# A Nanobody on the Helical Face of a Glutamine Amidotransferase Domain

The binder covers a face of the target built mainly from a helix lined with aromatic and hydrophobic side chains. A neighbouring strand adds a phenylalanine, a second helical region adds smaller hydrophobic residues, and nearby acidic residues offer partners for charge. The target is a bacterial glutamine amidotransferase type-2 domain, of a family that releases ammonia from glutamine.

Target sequence: MSRIPDKSRIRRQAQDDKPKEECAIFGIFNSSEASNFTYLGLYSMQHRGQESSGIVSSDGEHLYRYAGMGLVAHIFTETKLKELQGYAAIGHNRYSTTGASF

The binder is a nanobody, a single antibody domain that makes most of its contacts through three loops. Its residues are numbered sequentially along the chain shown, not by an antibody scheme.

Starting binder sequence: EVQLVESGGGTVQPGGSLRLSCEVSGTLPRLNLMGWDRQAPGKQRELVATILTEDNINYADSVKGRFAISRDKDKNTVYLEMNNLKPEDTAVYYCDVKELPRSNGEIEESWGQGTQVTVSS

Structures and binding changes alike came from a structure prediction model, not from the lab. In the starting model, the binder's first loop lay along Glu33, Phe37 and Leu40 of the target, the second over Phe26 and Phe37, and the third against Tyr39, Tyr43, Ala73 and Leu81. This design was the first baseline.

## The first loop along Glu33, Phe37 and Ser44

The first variant, R30Y/L31W/N32L, replaced three neighbours in the first loop. Arg30 had formed a salt bridge with the target's Glu33, Leu31 had packed against Glu33, Asn36, Phe37 and Leu40, and Asn32 had only grazed Leu40. The variant was expected to weaken binding, so the baseline stood. The model could not place the new side chains reliably. Tryptophan is much larger than leucine, and its bulk at position 31 may have been part of the problem.

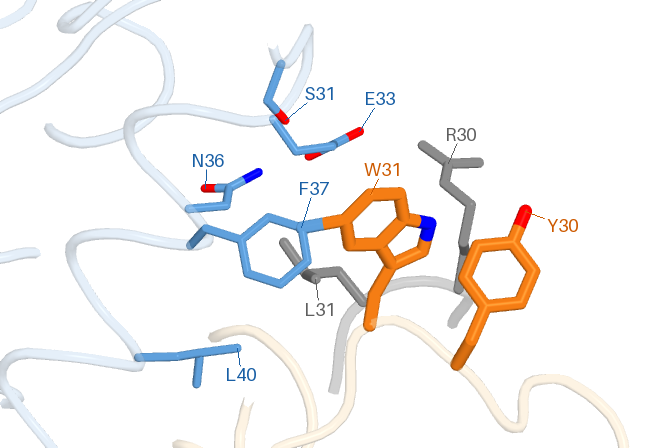
R30Y/L31W beside the target's Glu33, Asn36, Phe37 and Leu40, with old side chains gray, new ones orange and target residues blue. Here and below, any dashes link polar atoms that lie close in one sampled model; some don't hold up in repeat predictions, and the text doesn't count them.

L33Y/L100I came next. Leu33 had packed on the target's Ser44, and Leu100, in the third loop, on Asn36, Tyr39 and Leu40. With both changes applied, binding was predicted to go down, and the baseline was kept. No trustworthy placement emerged for either residue. Tyrosine may have been too bulky at 33, but the pair was not separated.

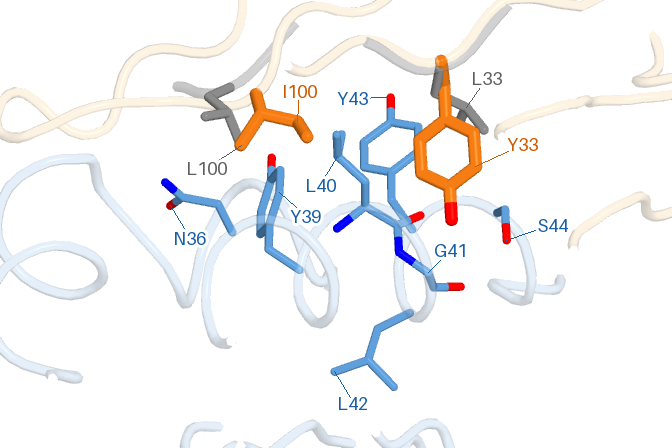
L33Y/L100I laid onto the earlier design's pose, near the target's Asn36, Tyr39, Leu40 and Ser44.

## The second loop over Phe26 and Phe37

T53Y/N56F enlarged two second-loop residues. Thr53 had packed on the target's Phe37 and Asn56 on Phe26. Modelled in complex with the target, the variant was seemingly no different as a binder, and the baseline was unchanged. Tyr53 stayed on Phe37, while Phe56 kept Phe26 and added Met45. The extra aromatic surface probably brought little beyond what the smaller residues already supplied.

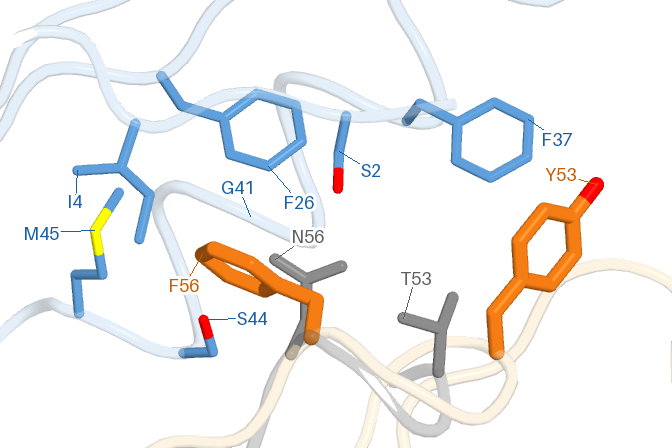
T53Y/N56F near the target's Phe26, Phe37 and Met45.

L33W/L52M paired the first loop with the second. Leu33 had touched Ser44, and Leu52 had packed on Phe26, Phe37 and Leu40. The predicted binding outlook was negative, and neither change was carried forward. The new contacts could not be read with confidence. Tryptophan's size at 33 is a possible cause, though L52M was present too.

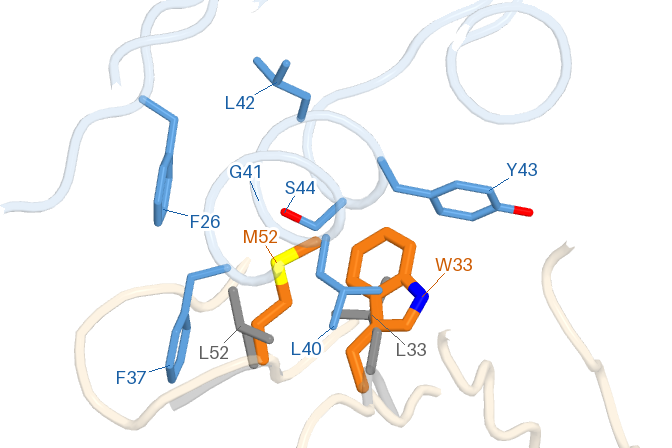
L33W/L52M laid onto the earlier design's pose, near the target's Phe26, Phe37, Leu40 and Ser44.

L33F/P101I again changed the residue facing Ser44, this time alongside Pro101, which had packed on the target's Tyr39, Thr77 and Leu81. In the computation, the variant appeared to compromise binding, and the baseline held. Its side chains had no dependable placement. Tyrosine, tryptophan and phenylalanine had now each appeared at 33 in a weaker variant, each with a different companion, which made excess bulk there a more plausible shared cause.

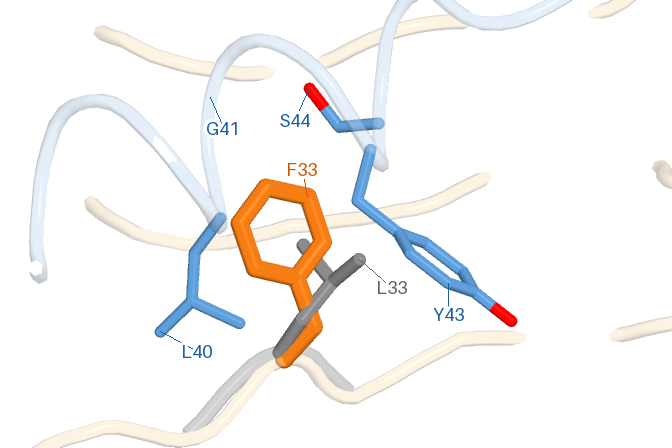
L33F laid onto the earlier design's pose, near the target's Leu40, Gly41, Tyr43 and Ser44.

N56W/P101D replaced Asn56, which had packed on the target's Phe26, and Pro101, with its contacts to Tyr39, Thr77 and Leu81. The variant was expected to weaken binding, leaving the baseline in place. The interface was too uncertain to show what the new residues met. An acidic side chain is probably a poor neighbour for hydrophobic Leu81, but N56W may have contributed.

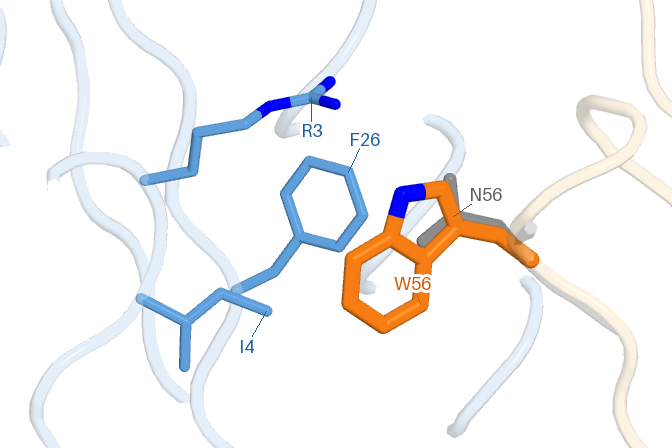
N56W laid onto the earlier design's pose, near the target's Arg3, Ile4 and Phe26.

N32S/L52Y/N58L changed Asn32, which had grazed Leu40; Leu52, on Phe26, Phe37 and Leu40; and Asn58, which had hydrogen-bonded to Ser44. Binding was predicted to stay flat, and the baseline remained. The binder shifted on the target. Ser32 made only light contact, Tyr52 kept Phe37 alone, and Leu58 exchanged the hydrogen bond for packing on Phe26 and Met45. Elsewhere, Ile107 gained Leu40 while Leu33 lost Ser44. Gains and losses probably offset each other.

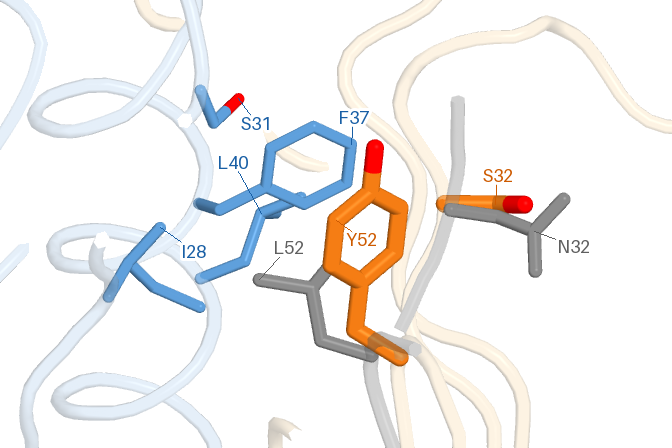
N32S/L52Y, with the old binder laid onto the new pose, near the target's Ile28, Ser31, Phe37 and Leu40.

## The helix from Asn36 to Met45

L31Y/R102G altered Leu31, packed on the target's Glu33, Asn36, Phe37 and Leu40, and Arg102, which had only brushed Glu78. In the modelled complex, the variant was seemingly a weaker binder, so the baseline did not move. The new side chains were not confidently positioned. Tyrosine is larger and more polar than leucine, which may suit this largely hydrophobic spot less well, although R102G could also have mattered.

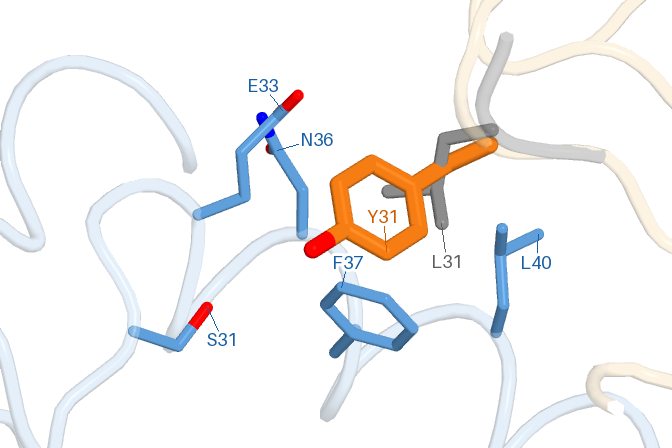
L31Y laid onto the earlier design's pose, near the target's Glu33, Asn36, Phe37 and Leu40.

L52M/N58Y changed Leu52, on Phe26, Phe37 and Leu40, and Asn58, hydrogen-bonded to Ser44. The predicted binding outlook was positive, and both changes entered the new baseline. The binder shifted: Met52 kept Phe26 and Phe37, and Tyr58 packed on Met45. Gln44 and Ile107 gained contacts with Arg48 and Leu40, while Pro101 lost Tyr39 and Thr77. Tyrosine's ring probably suited Met45, but the two changes were not tested apart. L52M had also appeared in a weaker variant, so its effect seems to depend on its company.

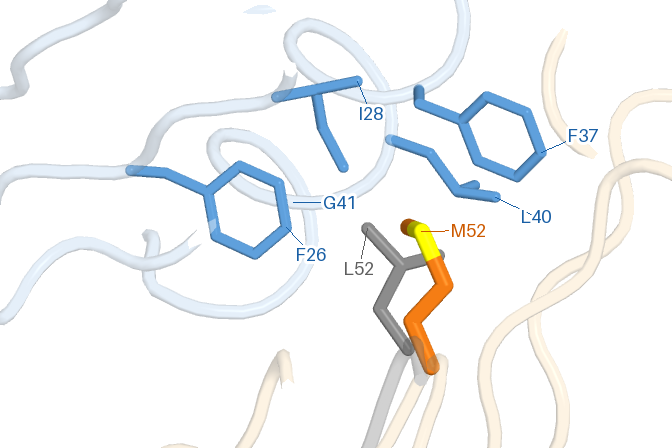
L52M, with the old binder laid onto the new pose, near the target's Phe26, Phe37 and Leu40.

## The third loop beside Asn36 and Glu78

R30Y/N104T replaced Arg30, in its salt bridge with the target's Glu33, and Asn104, which had hydrogen-bonded to Asn36 through backbone and side chain and packed on Glu78, Leu81 and Lys82. The variant appeared, by prediction, to be neutral, and the baseline stayed. Tyr30 packed on Glu33 and Phe37, whereas Thr104 barely reached Glu78. Binder residue Arg102 formed a new salt bridge with Glu33, which may have compensated for the lost charge at position 30.

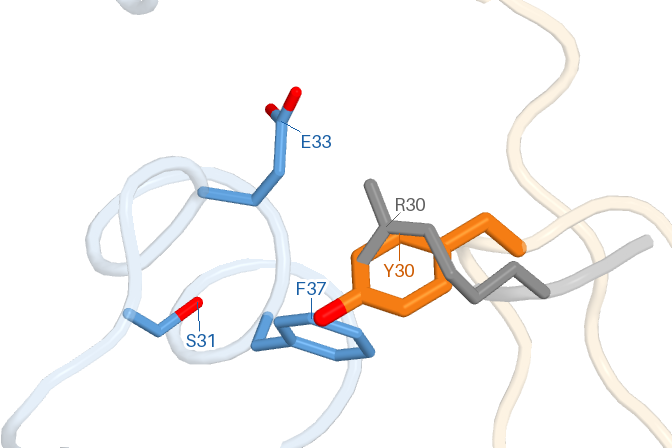
R30Y near the target's Ser31, Glu33 and Phe37.

N104W/E109I revisited Asn104, with its contacts to Asn36, Glu78, Leu81 and Lys82, and added Glu109, which had hydrogen-bonded to Tyr43. It was expected to weaken binding, and the baseline was retained. The resulting contacts could not be modelled reliably. Because threonine at 104 had been tolerated in the preceding variant, tryptophan's bulk is a reasonable suspect, but E109I was not isolated.

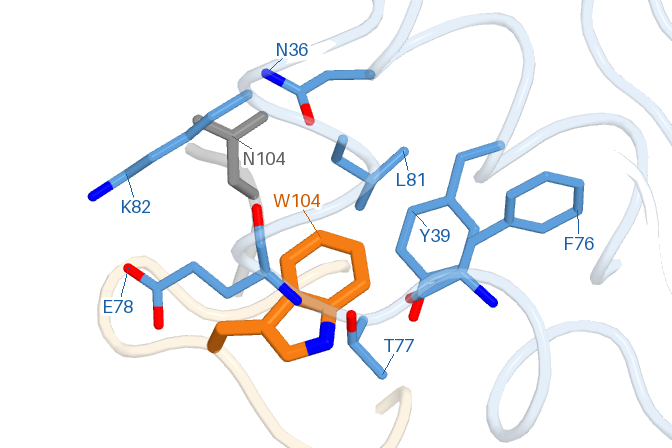
N104W laid onto the earlier design's pose, near the target's Asn36, Glu78, Leu81 and Lys82.

D55W/L100E changed Asp55, which had no steady contact with the target, and Leu100, packed on Asn36 and Tyr39. With these changes applied, binding was predicted to go down by a large margin, and the baseline survived. Again, no clear interface could be resolved. A charged glutamate probably fits poorly where leucine had packed, though D55W may share the blame.

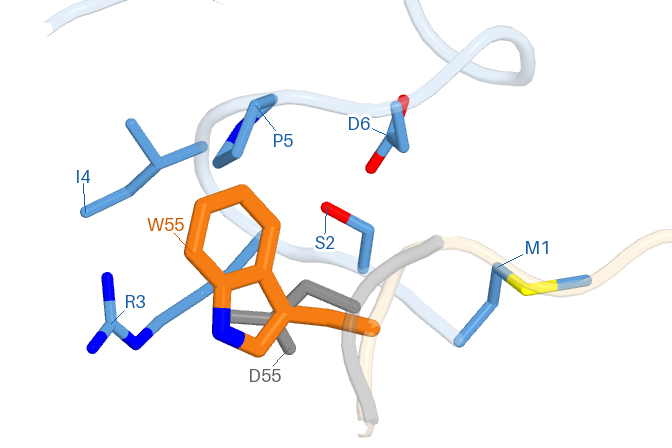
D55W laid onto the earlier design's pose, near the target's Met1, Arg3, Pro5 and Asp6.

## The second loop near Phe37 and Ser31

M52D/D55R changed Met52, on the target's Phe26 and Phe37, and Asp55, still without a steady partner. Modelled with the target, the variant was seemingly a far stronger binder, and both changes joined the new baseline. Asp52 kept Phe37 but not Phe26, and Arg55 made no steady contact. With a shift in pose, Glu54 gained a hydrogen bond to Ser31 and packing on Phe37, Leu47 gained Ser44, and Gln44 lost Arg48. The contacts at Glu54 may have helped, but they do not fully explain so large a predicted gain.

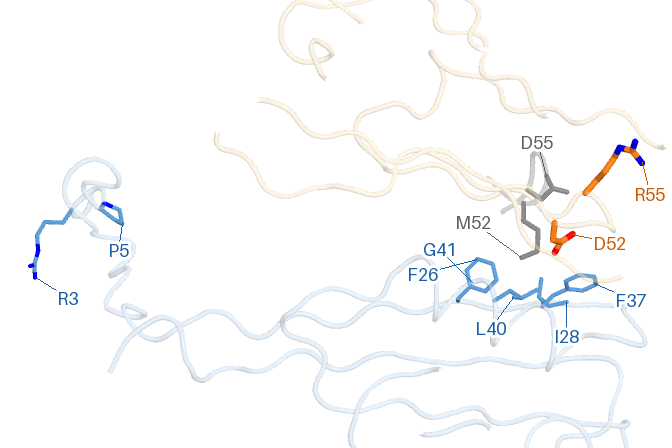
M52D/D55R near the target's Arg3, Phe26, Phe37 and Leu40.

D52L/Y58N/P101N replaced Asp52, on Phe37; Tyr58, on Phe26 and Met45; and Pro101, on Tyr39, Thr77 and Leu81. The predicted binding outlook was strongly negative, and none of the three was kept. Leu52 packed on Ile28 and Phe37, Asn58 touched Phe26 and hydrogen-bonded to the backbone of Gly27, and Asn101 had no steady contact. In the shifted pose, Glu54 lost both Ser31 and Phe37, while Arg102 replaced Arg30 as Glu33's salt-bridge partner. The lost packing at 101 and 54 probably contributed, with no single change identifiable as the cause.

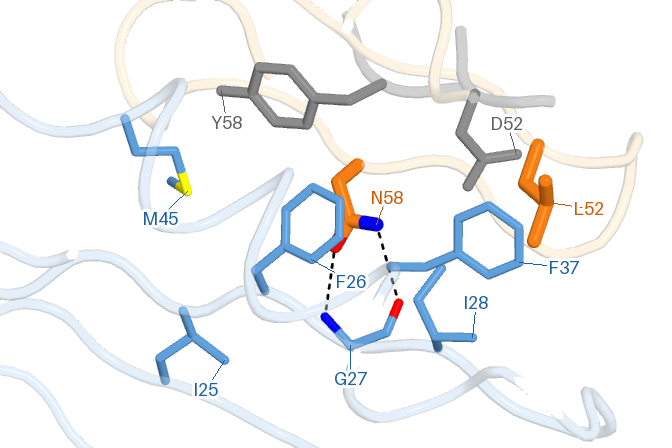
D52L/Y58N near the target's Phe26, Gly27, Ile28, Phe37 and Met45.

## The centre, from Leu40 to Ala73

L33I/N104T/I107T changed Leu33, now on the target's Leu40; Asn104, now without steady contact; and Ile107, on Tyr43 and Ala73. The variant appeared to boost predicted binding, and all three changes were carried into the baseline. Ile33 kept Leu40, and Thr104 remained without a steady partner. Thr107 retained Tyr43 and Ala73 and gained a hydrogen bond to Tyr39, while Leu47 lost Ser44. Threonine's mix of methyl and hydroxyl groups probably suits position 107, though the trio was not dissected.

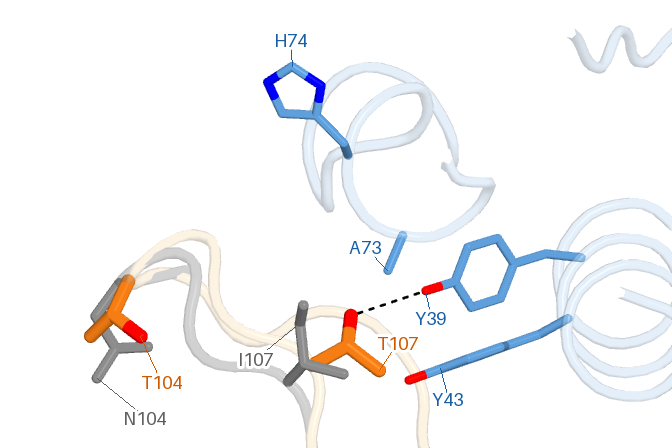
N104T/I107T near the target's Tyr39, Tyr43 and Ala73.

I33V/T50M trimmed Ile33, on Leu40, and enlarged Thr50, which had scarcely touched Ser44. It was expected to weaken binding, and the baseline persisted. Val33 kept Leu40, and Met50 packed on Phe26, Gly41 and Ser44, yet Pro101 lost Thr77. The contacts do not account for the result, since more were gained than lost.

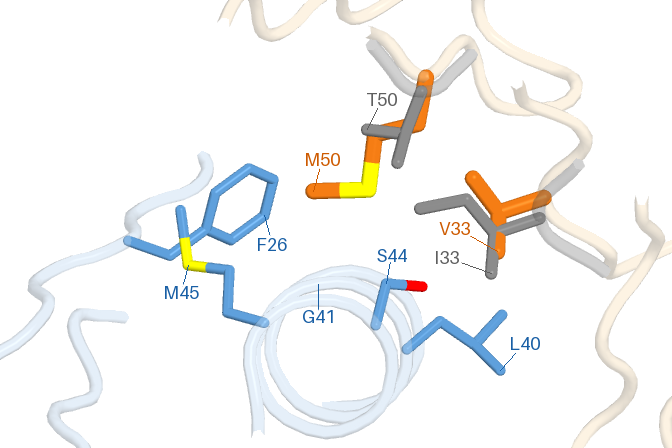
I33V/T50M near the target's Phe26, Leu40, Gly41 and Ser44.

E54I/R102S changed Glu54, hydrogen-bonded to the target's Ser31 and packed on Phe37, and Arg102, which grazed Glu78. With both applied, binding was predicted to go down, and the baseline was left as it was. Ile54 kept Phe37 but lost the hydrogen bond, and Ser102 still only grazed Glu78. Isoleucine's side chain cannot hydrogen-bond, which probably mattered, although R102S was also present.

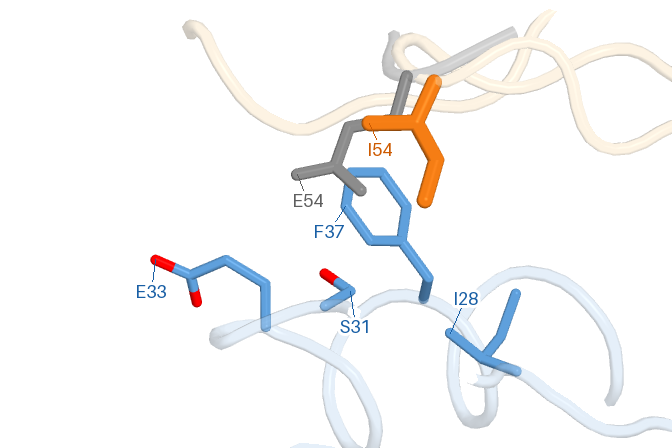
E54I near the target's Ile28, Ser31, Glu33 and Phe37.

E54R/T107L changed Glu54, with the same contacts to Ser31 and Phe37, and Thr107, hydrogen-bonded to Tyr39 and packed on Tyr43 and Ala73. In the modelled complex, it was seemingly a far weaker binder, and neither change was adopted. Arg54 packed on Ser31 and Phe37 and hydrogen-bonded to the backbone of Asn30, while Leu107 kept Tyr39 and Tyr43 by packing alone. Reversing the charge at 54 may have hurt, as may losing the hydroxyl at 107.

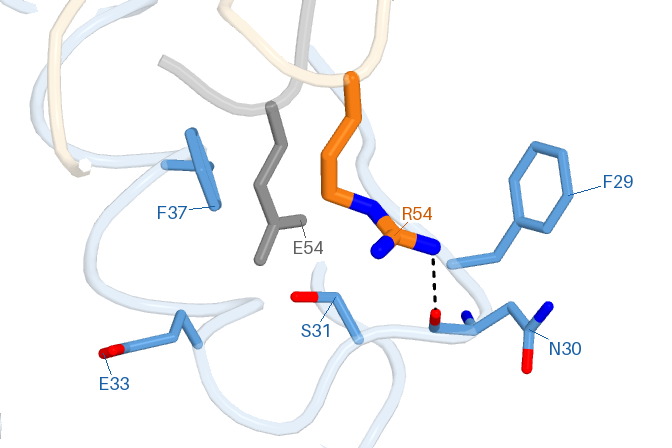
E54R near the target's Asn30, Ser31, Glu33 and Phe37.

The best design overall was therefore the L33I/N104T/I107T variant, which also carried L52D, D55R and N58Y relative to the start. It was predicted to bind far better than the starting design, with a confidently modelled interface.

Final binder sequence: EVQLVESGGGTVQPGGSLRLSCEVSGTLPRLNIMGWDRQAPGKQRELVATIDTERNIYYADSVKGRFAISRDKDKNTVYLEMNNLKPEDTAVYYCDVKELPRSTGETEESWGQGTQVTVSS

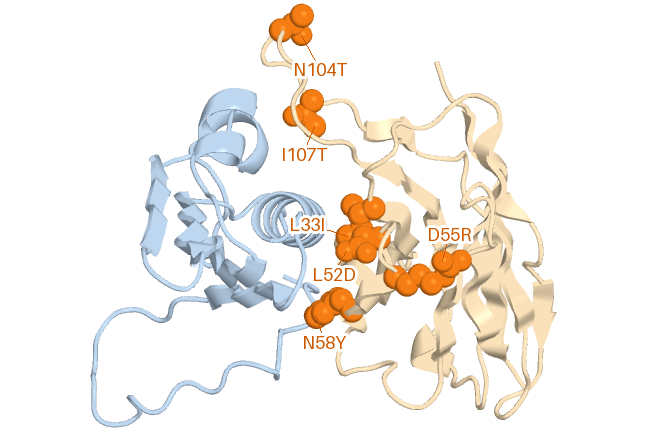
The whole final complex, with the target pale blue, the binder pale orange and the side chains that differ from the start shown as orange spheres.

## What this target wants from a binder

The predictions favor a compact hydrophobic centre with polar contacts around it. At position 31, leucine packed against Glu33, Asn36 and Phe37, and both aromatic replacements came in weaker variants. At 33, a medium-sized aliphatic residue facing Leu40 is favored: isoleucine was in the best design, while the three aromatics and valine all appeared in weaker ones. Leu100 and Pro101 are best left alone, since every variant that changed either was predicted to be weaker, though always with other changes present.

Around that centre, the predictions favor an acid at 54 to meet Ser31, tyrosine at 58 against Met45, and threonine at 107 to reach Tyr39, Tyr43 and Ala73. Asp52 and Arg55 arrived together with a large predicted gain, but their separate roles remain unknown. Arg30 supplies a salt bridge to Glu33, yet tyrosine there was tolerated in one variant. Position 104 accepts threonine and seems a poor place for tryptophan.

What the predictions advise against is bulk at 31 and 33, charge at 100 or 101, and the loss of the acid at 54. Added contacts are not a reliable guide by themselves: Met50 gained several in a variant that was still predicted to be weaker.